Nanobody variants against a DUF2511 domain-containing protein

A loop tryptophan is the most distinctive residue of the site considered here, which lies on a DUF2511 domain-containing protein from Gammaproteobacteria and is built mostly of helices and loops. All structures and outcomes below are computed from modelled complexes, and none is measured.

The target sequence is: MGTVKKAIILSLLALSPTLNAKEIHQSSYGESWPFTVESGELGCYDQAVIFIANDKEYAVNGVAQSKGYDSIEPIWKEDSSLLEYLKAIAKKENKTLRQVQDEMGASRVNIGPILQEGLKLCK

The starting nanobody (VHH) is: EVQLVESGGGLVQAGGSLRLFCAASGFTLGNYGVAWLRQAPGKRREWVAYIRDSGSTKYADSVRDRFTISRDNAKNTVSLQMNSLKPEDTAIYFCAAGNSIGFGPYYFPRYIIHWGQGTQVTVSS

Predicted complex (target, then binder):
């Protein structure tokens, strides 16, 4: 038995009748797959788009973040070519990598295709 | 068809105000983060202001306290109120809709789902 928080989270998942969800897998997305895990459940609950994997509910959109779902950061795949490009800009402009990322966007694989698929489930 | 269209640009004297609008058709703008970017002649496109689908906002230091981004989901629009305008604010202003996760604007094409065509703002001294 996990902590009280784990038990409550598991109960809420089981009792969420409005969650529209579908399993998604890397094989259907190829290089556009943005996660470090191979598969999970994509769902929408009250306009919050979430991805469920490793017993966690990861926020895919800002609404989900504001509702307190887990940060996607631990499983959000790095885009190495974009990372190198942003590092070059940081050096050229005498900025930190973080400053460039705050200005131009994260160096992660585009999650937009997953977001659009998840938004379809918000019906 | 899916469109994102800017309006409200024009010529204004320094110290004046303008309000830009970004209107979406064919998709629900409220499901996305929306950024305003600008590009002055000979300069790289830079981020100005950003509003998430959650409603939280962020501003570039150069416009903080002068510009206000807001959204009206009922009208499917985002607006940028620009006060205390300076000649340095002269640029083509673009709105862009995309992923709202993380911090920062959707500057790269691969993160932006929809782009506007741009609206010119000219601030005369």
């Amino acid at each position: 038995m996990g902590t009280v928080k784990k038990a409550i989270i598991l109960s809420l998942l089981a009792l969420s009748p409005t969650l529209n969800a579908k399993e998604i897998h890397q094989s259907s997305y190829g290089e556009s797959w943005p996660f470090t895990v191979e598969s999970g459940e994509l769902g929408c609950y009250d306009q919050a788009v979430i991805f469920i994997a490793n017993d966690k509910e990861y926020a895919v959109n800002g609404v989900a973040q504001s509702k307190g779902y887990d940060s996607i950061e631990p499983i959000w795949k790095e885009d190495s070519s974009l990372l190198e490009y942003l590092k070059a800009i940081a050096k050229k402009e005498n900025k930190t990598l973080r400053q460039v990322q705050d200005e131009m966007g994260a160096s992660r694989v585009n999650i937009g295709p997953i977001l659009q698929e998840g938004l379809k489930l918000c019906k | 068809e899916v469109q994102l269209v800017e309006s409200g640009g024009g010529l204004v004297q320094a110290g004046g105000s303008l309000r830009l609008f970004c209107a979406a058709s064919g998709f629900t703008l409220g499901n996305y983060g929306v950024a305003w970017l600008r590009q002055a002649p000979g300069k790289r496109r830079e981020w100005v202001a950003y509003i998430r689908d959650s409603g939280s906002t962020k501003y570039a230091d150069s416009v903080r306290d002068r510009f206000t981004i807001s959204r009206d989901n009922a009208k499917n629009t985002v607006s940028l109120q620009m006060n205390s305008l300076k000649p340095e604010d002269t640029a083509i202003y673009f709105c862009a809709a995309g992923n709202s996760i993380g911090f920062g604007p959707y500057y790269f094409p691969r993160y932006i789902i929809h782009w506007g065509q741009g609206t010119q703002v000219t601030v005369s001294s």

Numbering is sequential along each chain and follows no antibody scheme. At the start, the binder's CDR1 rests on target Leu115 and Leu119, CDR2 meets the helix beginning at target Gly62, and CDR3 spreads across target Trp76 and the stretch from Met104 to Gln116. Each mutant is made from, and compared with, the best design so far, called the template.

The I101T mutant comes out behind in the prediction. Binder Ile101, in CDR3, lies against target Val60, Asn61, Gln65 and Trp76. Threonine is smaller and more polar and probably fills this space less well, although the mutant has no reliable modelled position in which to check.

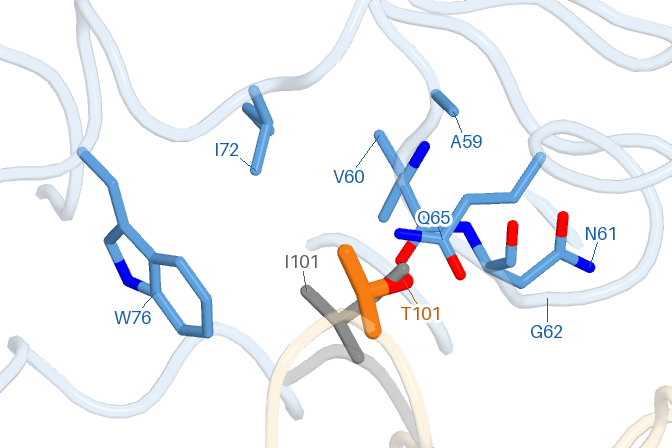
Edit I101T near target Val60, Asn61, Gln65 and Trp76, with the old side chain in gray, the new one in orange and target residues in blue. Only one of the repeated predictions is pictured each time, with dashes for its possible hydrogen bonds; the text follows the consensus of the predictions, so the two can differ.

With D53F, the modelled interface deteriorates. Binder Asp53, in CDR2, hydrogen-bonds to target Asn61 and the backbone of Gly62 and Val63. The mutant's placement is uncertain, but a phenyl ring cannot make these bonds and may be too bulky here.

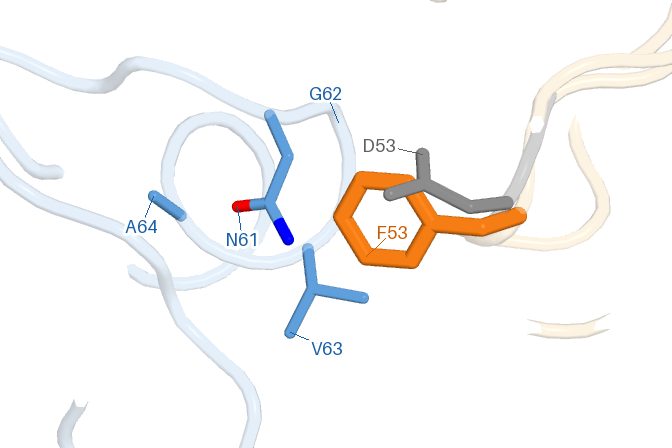
Edit D53F, laid onto the template's pose, beside target Asn61, Gly62 and Val63.

Combining N31D, D53N, S100D and I113Q is predicted to impair binding. Besides altering binder Asp53, the edits replace Asn31, which touches target Leu119, Ser100, which bonds to the backbone of target Gly62, and Ile113, which rests on target Gly112 and Gln116. No dependable complex emerges, and the loss cannot be assigned to one edit.

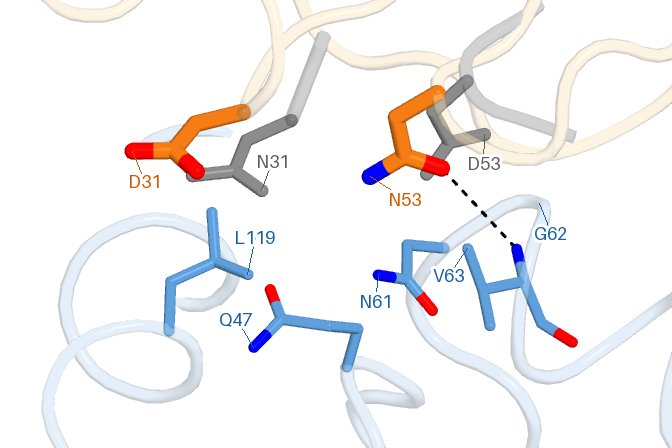
Edits D53N and N31D with target Asn61, Gly62, Val63 and Leu119.

The mutant carrying N31D, I101Y, Y106R and P109L comes out far ahead in the prediction and becomes the template. Binder Tyr101 keeps the contacts with target Gln65 and Trp76, reaches Ala59 and Ile72, and hydrogen-bonds to Ser71 and the Ile72 backbone. A ring tipped with a hydroxyl seems well suited to this partly polar recess.

Binder positions 106 and 109, previously without lasting contacts, also engage. Arg106 lies along target Gln101 and, despite the like charge, Arg98, and forms a backbone-to-backbone bond with target Ala106, while Leu109 meets target Glu103. Binder Asp31 stays on target Leu119, and binder Arg110 loses its salt bridge to target Asp79. The gain belongs to the four edits jointly.

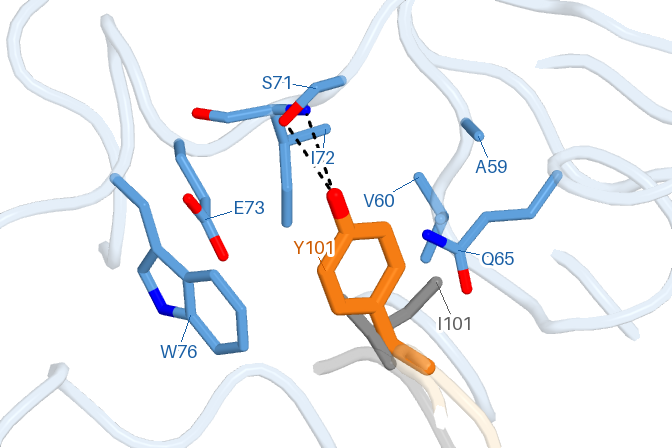
Edit I101Y among target Ala59, Gln65, Ser71, Ile72 and Trp76.

Under D31P, K58L, N99D and R110G, the modelled interface deteriorates sharply. Binder Arg110 lies against target Leu82, Gly105 and Ala106, whereas glycine makes only a backbone bond to target Ile111. Binder Pro31 leaves target Leu119, position 99 moves from target Ile111 to Asn61 and Leu115, and position 58 remains without a steady partner. The nanobody shifts, and CDR2 loses hydrogen bonds to target Gln65 and Gly62, which suggests that the damage spreads beyond the edited positions.

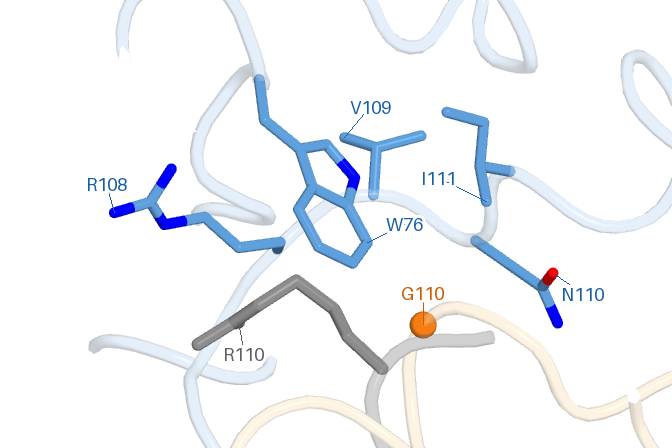
Edit R110G, with the old binder laid onto the new pose, near target Arg108, Asn110 and Ile111.

The edits T28P, Y32Q, Y101R and Y107E are together predicted to impair binding severely, and the complex cannot be modelled with confidence. Binder Thr28 has no regular partner, but all three tyrosines do. Tyr32 covers target Leu115 and Leu119, Tyr101 fills its recess, and Tyr107 touches target Trp76 while hydrogen-bonding to Glu73. Losing the rings probably costs nonpolar packing, and the new glutamate may repel target Glu73.

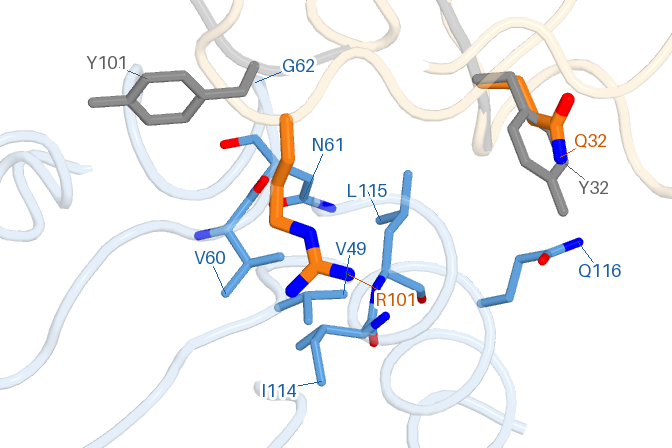
Edits Y101R and Y32Q, laid onto the template's pose, with target Val60, Asn61 and Leu115.

A mutant with K58N, R106I, L109A and Y111A falls far behind in the prediction. Binder Tyr111 bonds to the backbone of target Ala106 and Arg108, which an alanine side chain cannot do. Shortening binder Arg106 and Leu109 may also remove packing between target Arg98 and Glu103, but the new contacts are unresolved.

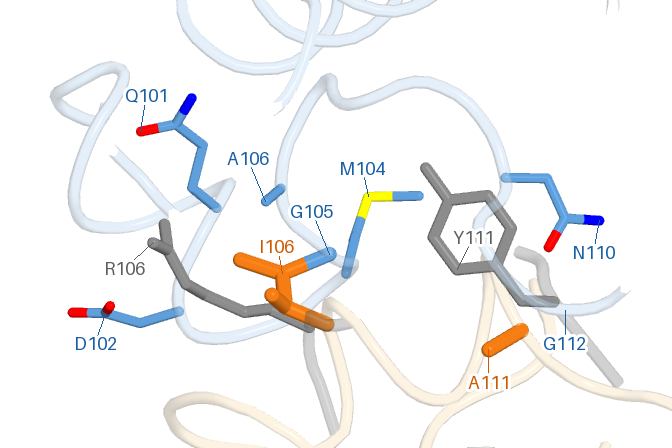
Edits R106I and Y111A with target Gln101, Ala106 and Asn110.

The single edit Y111H is predicted to improve binding and is carried forward. Binder His111 retains tyrosine's bond to the backbone of target Arg108 and its contact with Asn110. It gives up the bond to target Ala106 but now rests against Trp76 and Arg108, while binder Asp53 loses its bond to target Gly62. Since hydrogen bonds are lost, a better fit of the smaller polar ring is a plausible explanation.

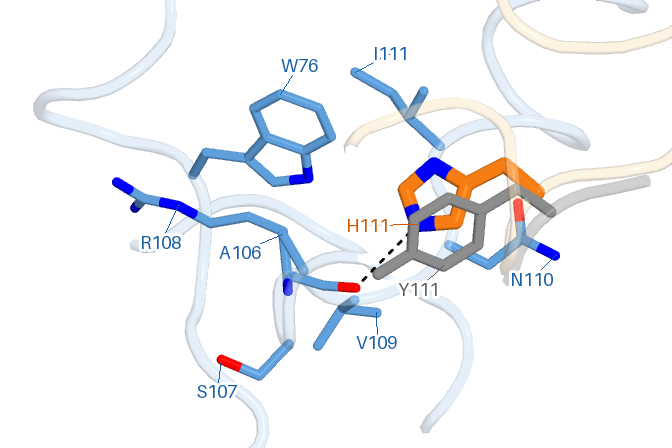
Edit Y111H beside target Trp76, Ala106, Arg108 and Asn110.

With G98M, F103T, R106A and H111Y, the modelled interface deteriorates greatly. Binder positions 98 and 103 lose their glancing contacts with target Leu115 and Gln65. Alanine at binder position 106 keeps the backbone bond but no longer reaches target Arg98, and binder Tyr107 withdraws from target Ala106 and Arg108. The return to binder Tyr111 undoes a favorable edit, though its share of the loss is unknown.

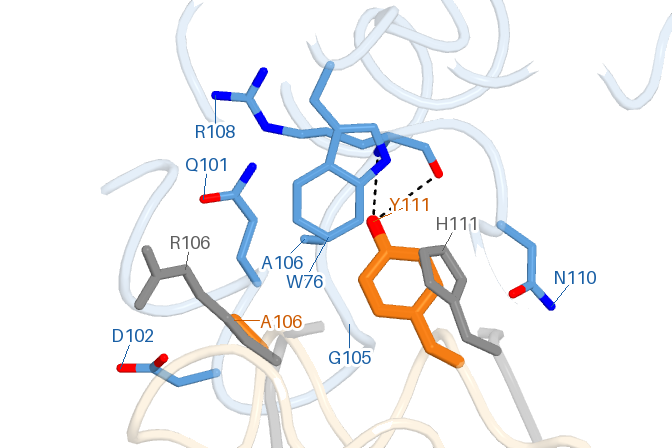
Edits H111Y and R106A with target Trp76, Gln101, Ala106 and Arg108.

The combination of R106W, L109H, H111I and I113Q comes out far behind in the prediction, with no trustworthy arrangement of the two chains. Polar groups replace binder Leu109, on target Met104 and Gly105, and binder Ile113, on target Gly112 and Gln116. Conversely, binder position 111 loses its hydrogen-bonding side chain. These changes in polarity, or the tryptophan's bulk, could each contribute.

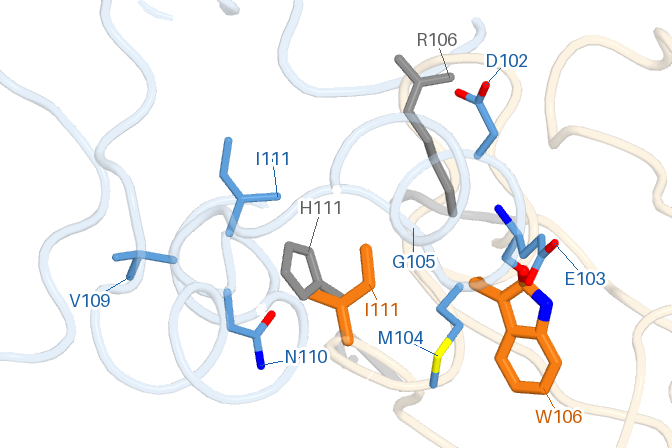
Edits R106W and H111I near target Asp102, Met104, Gly105 and Asn110.

Introducing D53P, G98A, Y101F and Y107D is predicted to impair binding strongly. Proline lacks the carboxylate that binder Asp53 presents to target Val63, and phenylalanine lacks the hydroxyl that binder Tyr101 offers target Ser71 and Ile72. Aspartate at binder position 107 would put an acid near target Glu73. These remain inferences, as the mutant cannot be placed reliably.

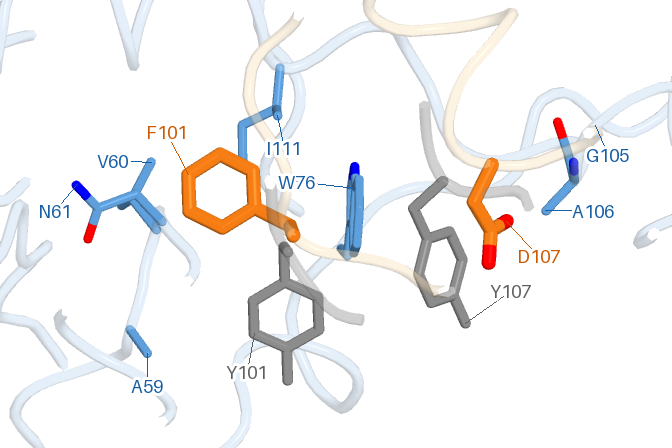
Edits Y101F and Y107D, laid onto the template's pose, with target Ala59, Val60, Trp76 and Ala106.

The mutant bearing R52Y, G102L, L109Y and I113Y is far inferior by the score. Binder Arg52 bonds to target Gly62 and Gln65, and the backbone of binder Gly102 also bonds to that glutamine. Leucine in place of glycine, together with three new rings, may crowd the interface, though the geometry is too uncertain to tell.

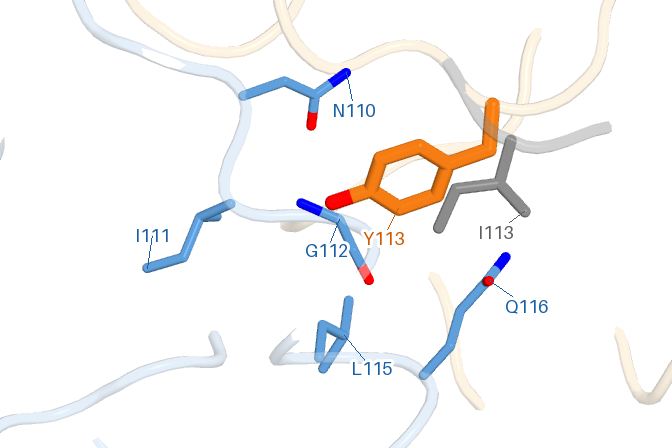
Edit I113Y beside target Gly112, Leu115 and Gln116.

On its own, D53N leaves the mutant far behind in the prediction. In the template, binder Asp53 touches target Gly62 and Val63 and bonds to the Val63 backbone; with asparagine, no convincing complex is obtained. The two side chains are almost equal in size, so charge probably matters. Free backbone NH groups at the start of a helix suit a carboxylate, an interpretation that also fits the phenylalanine and proline mutants.

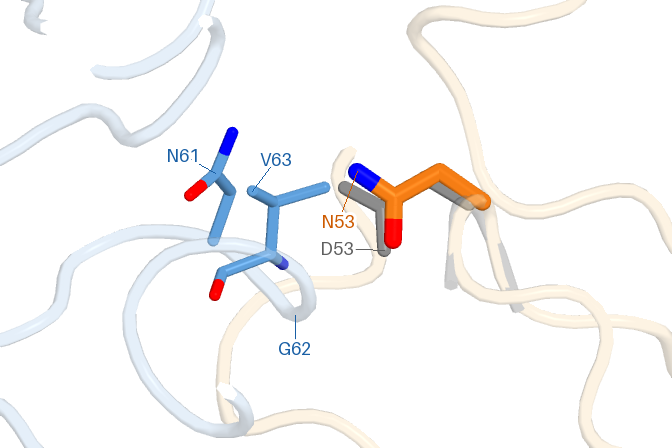
Edit D53N, laid onto the template's pose, at target Asn61, Gly62 and Val63.

The charge reversal R52D is inferior by the score. Binder Arg52 hydrogen-bonds to target Gln65 and the Gly62 backbone, whereas aspartate, presumably too short, holds no steady contact. New contacts from binder Phe103 to target Ser66 and from binder Arg106 to target Gln101 apparently do not compensate.

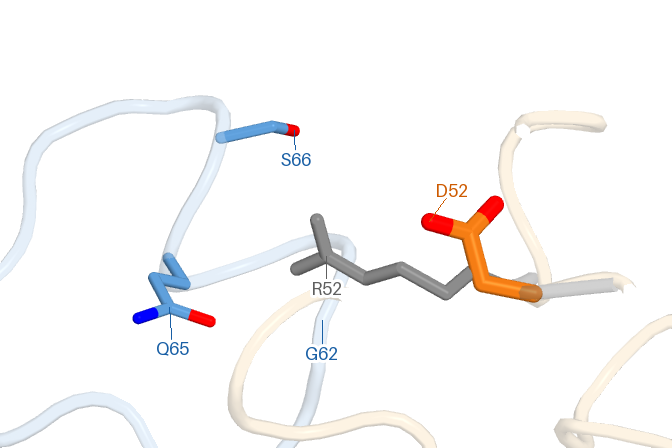
Edit R52D with target Gly62, Gln65 and Ser66.

With S54D, the modelled interface improves, and the edit joins the template. Binder Ser54 only grazes the target helix, while Asp54 settles against its Val63 and Ser66. Binder Asp53 regains bonds to target Asn61 and Gly62, and binder Arg52 closes onto that glycine, although binder His111 leaves target Trp76. The edit appears to seat this part of CDR2 more closely.

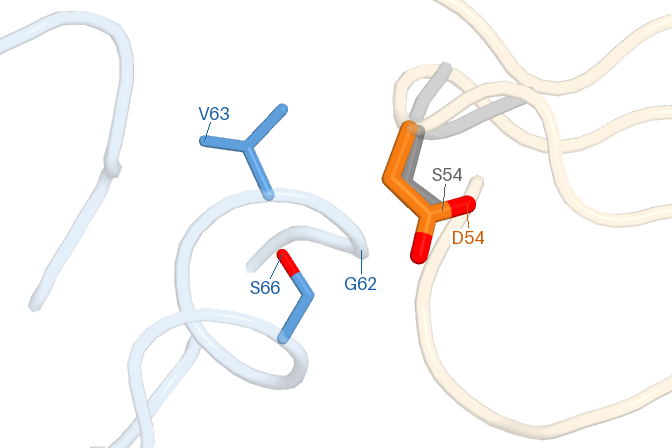
Edit S54D against target Gly62, Val63 and Ser66.

Together, D54H, S100Q, R106I and L109M are predicted to impair binding greatly. The edits remove binder Asp54, enlarge Ser100 where it bonds to the backbone of target Gly62, and alter the residues lying on target Arg98, Gln101 and Met104. Crowding at the helix is possible, but without a credible model of the complex the cause stays open.

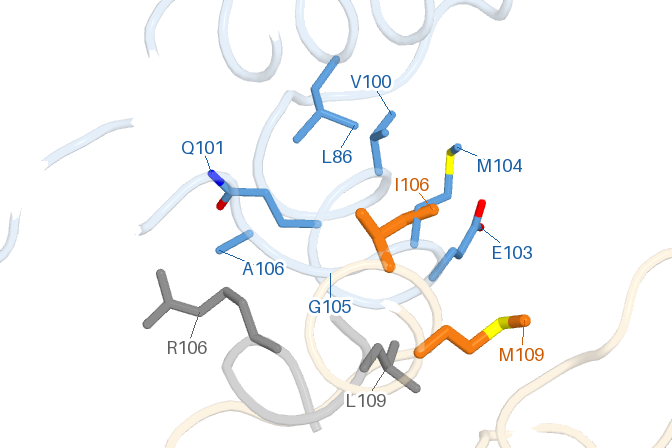
Edits R106I and L109M, laid onto the template's pose, near target Gln101, Met104 and Gly105.

The best design overall carries N31D, S54D, I101Y, Y106R, P109L and Y111H. It comes out far ahead of the start in the prediction, and its interface is modelled with confidence.

Its sequence is: EVQLVESGGGLVQAGGSLRLFCAASGFTLGDYGVAWLRQAPGKRREWVAYIRDDGSTKYADSVRDRFTISRDNAKNTVSLQMNSLKPEDTAIYFCAAGNSYGFGPRYFLRHIIHWGQGTQVTVSS

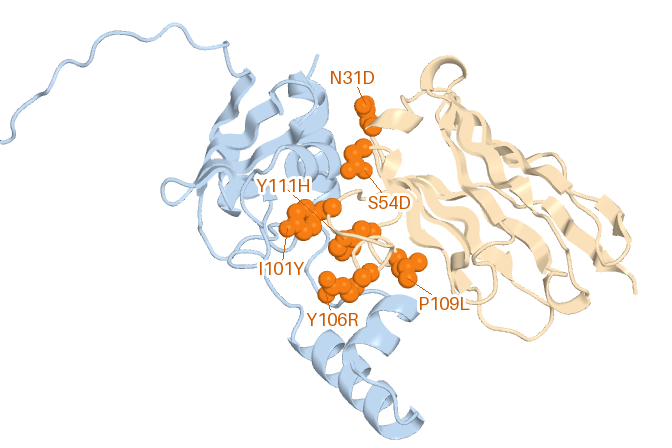
The whole final complex, with the target in pale blue, the binder in pale orange and side chains that differ from the start as orange spheres.

The predictions favor a binder that holds the helix at target Gly62 with a long hydrogen-bond donor, Arg52, and two aspartates, Asp53 and Asp54. In CDR3 they favor a large side chain at 101 beside target Trp76, tyrosine in the best design, and histidine over tyrosine at 111 against the backbone of target Arg108. Evidence from combined edits alone also supports binder tyrosines at 32 and 107, small residues at 100 and 102, arginines at 106 and 110, and aliphatic side chains at 109 and 113. The changes to avoid are removing the charge of binder Asp53, reversing that of Arg52, placing a small polar residue at 101, and stripping several packing side chains from CDR3 at once.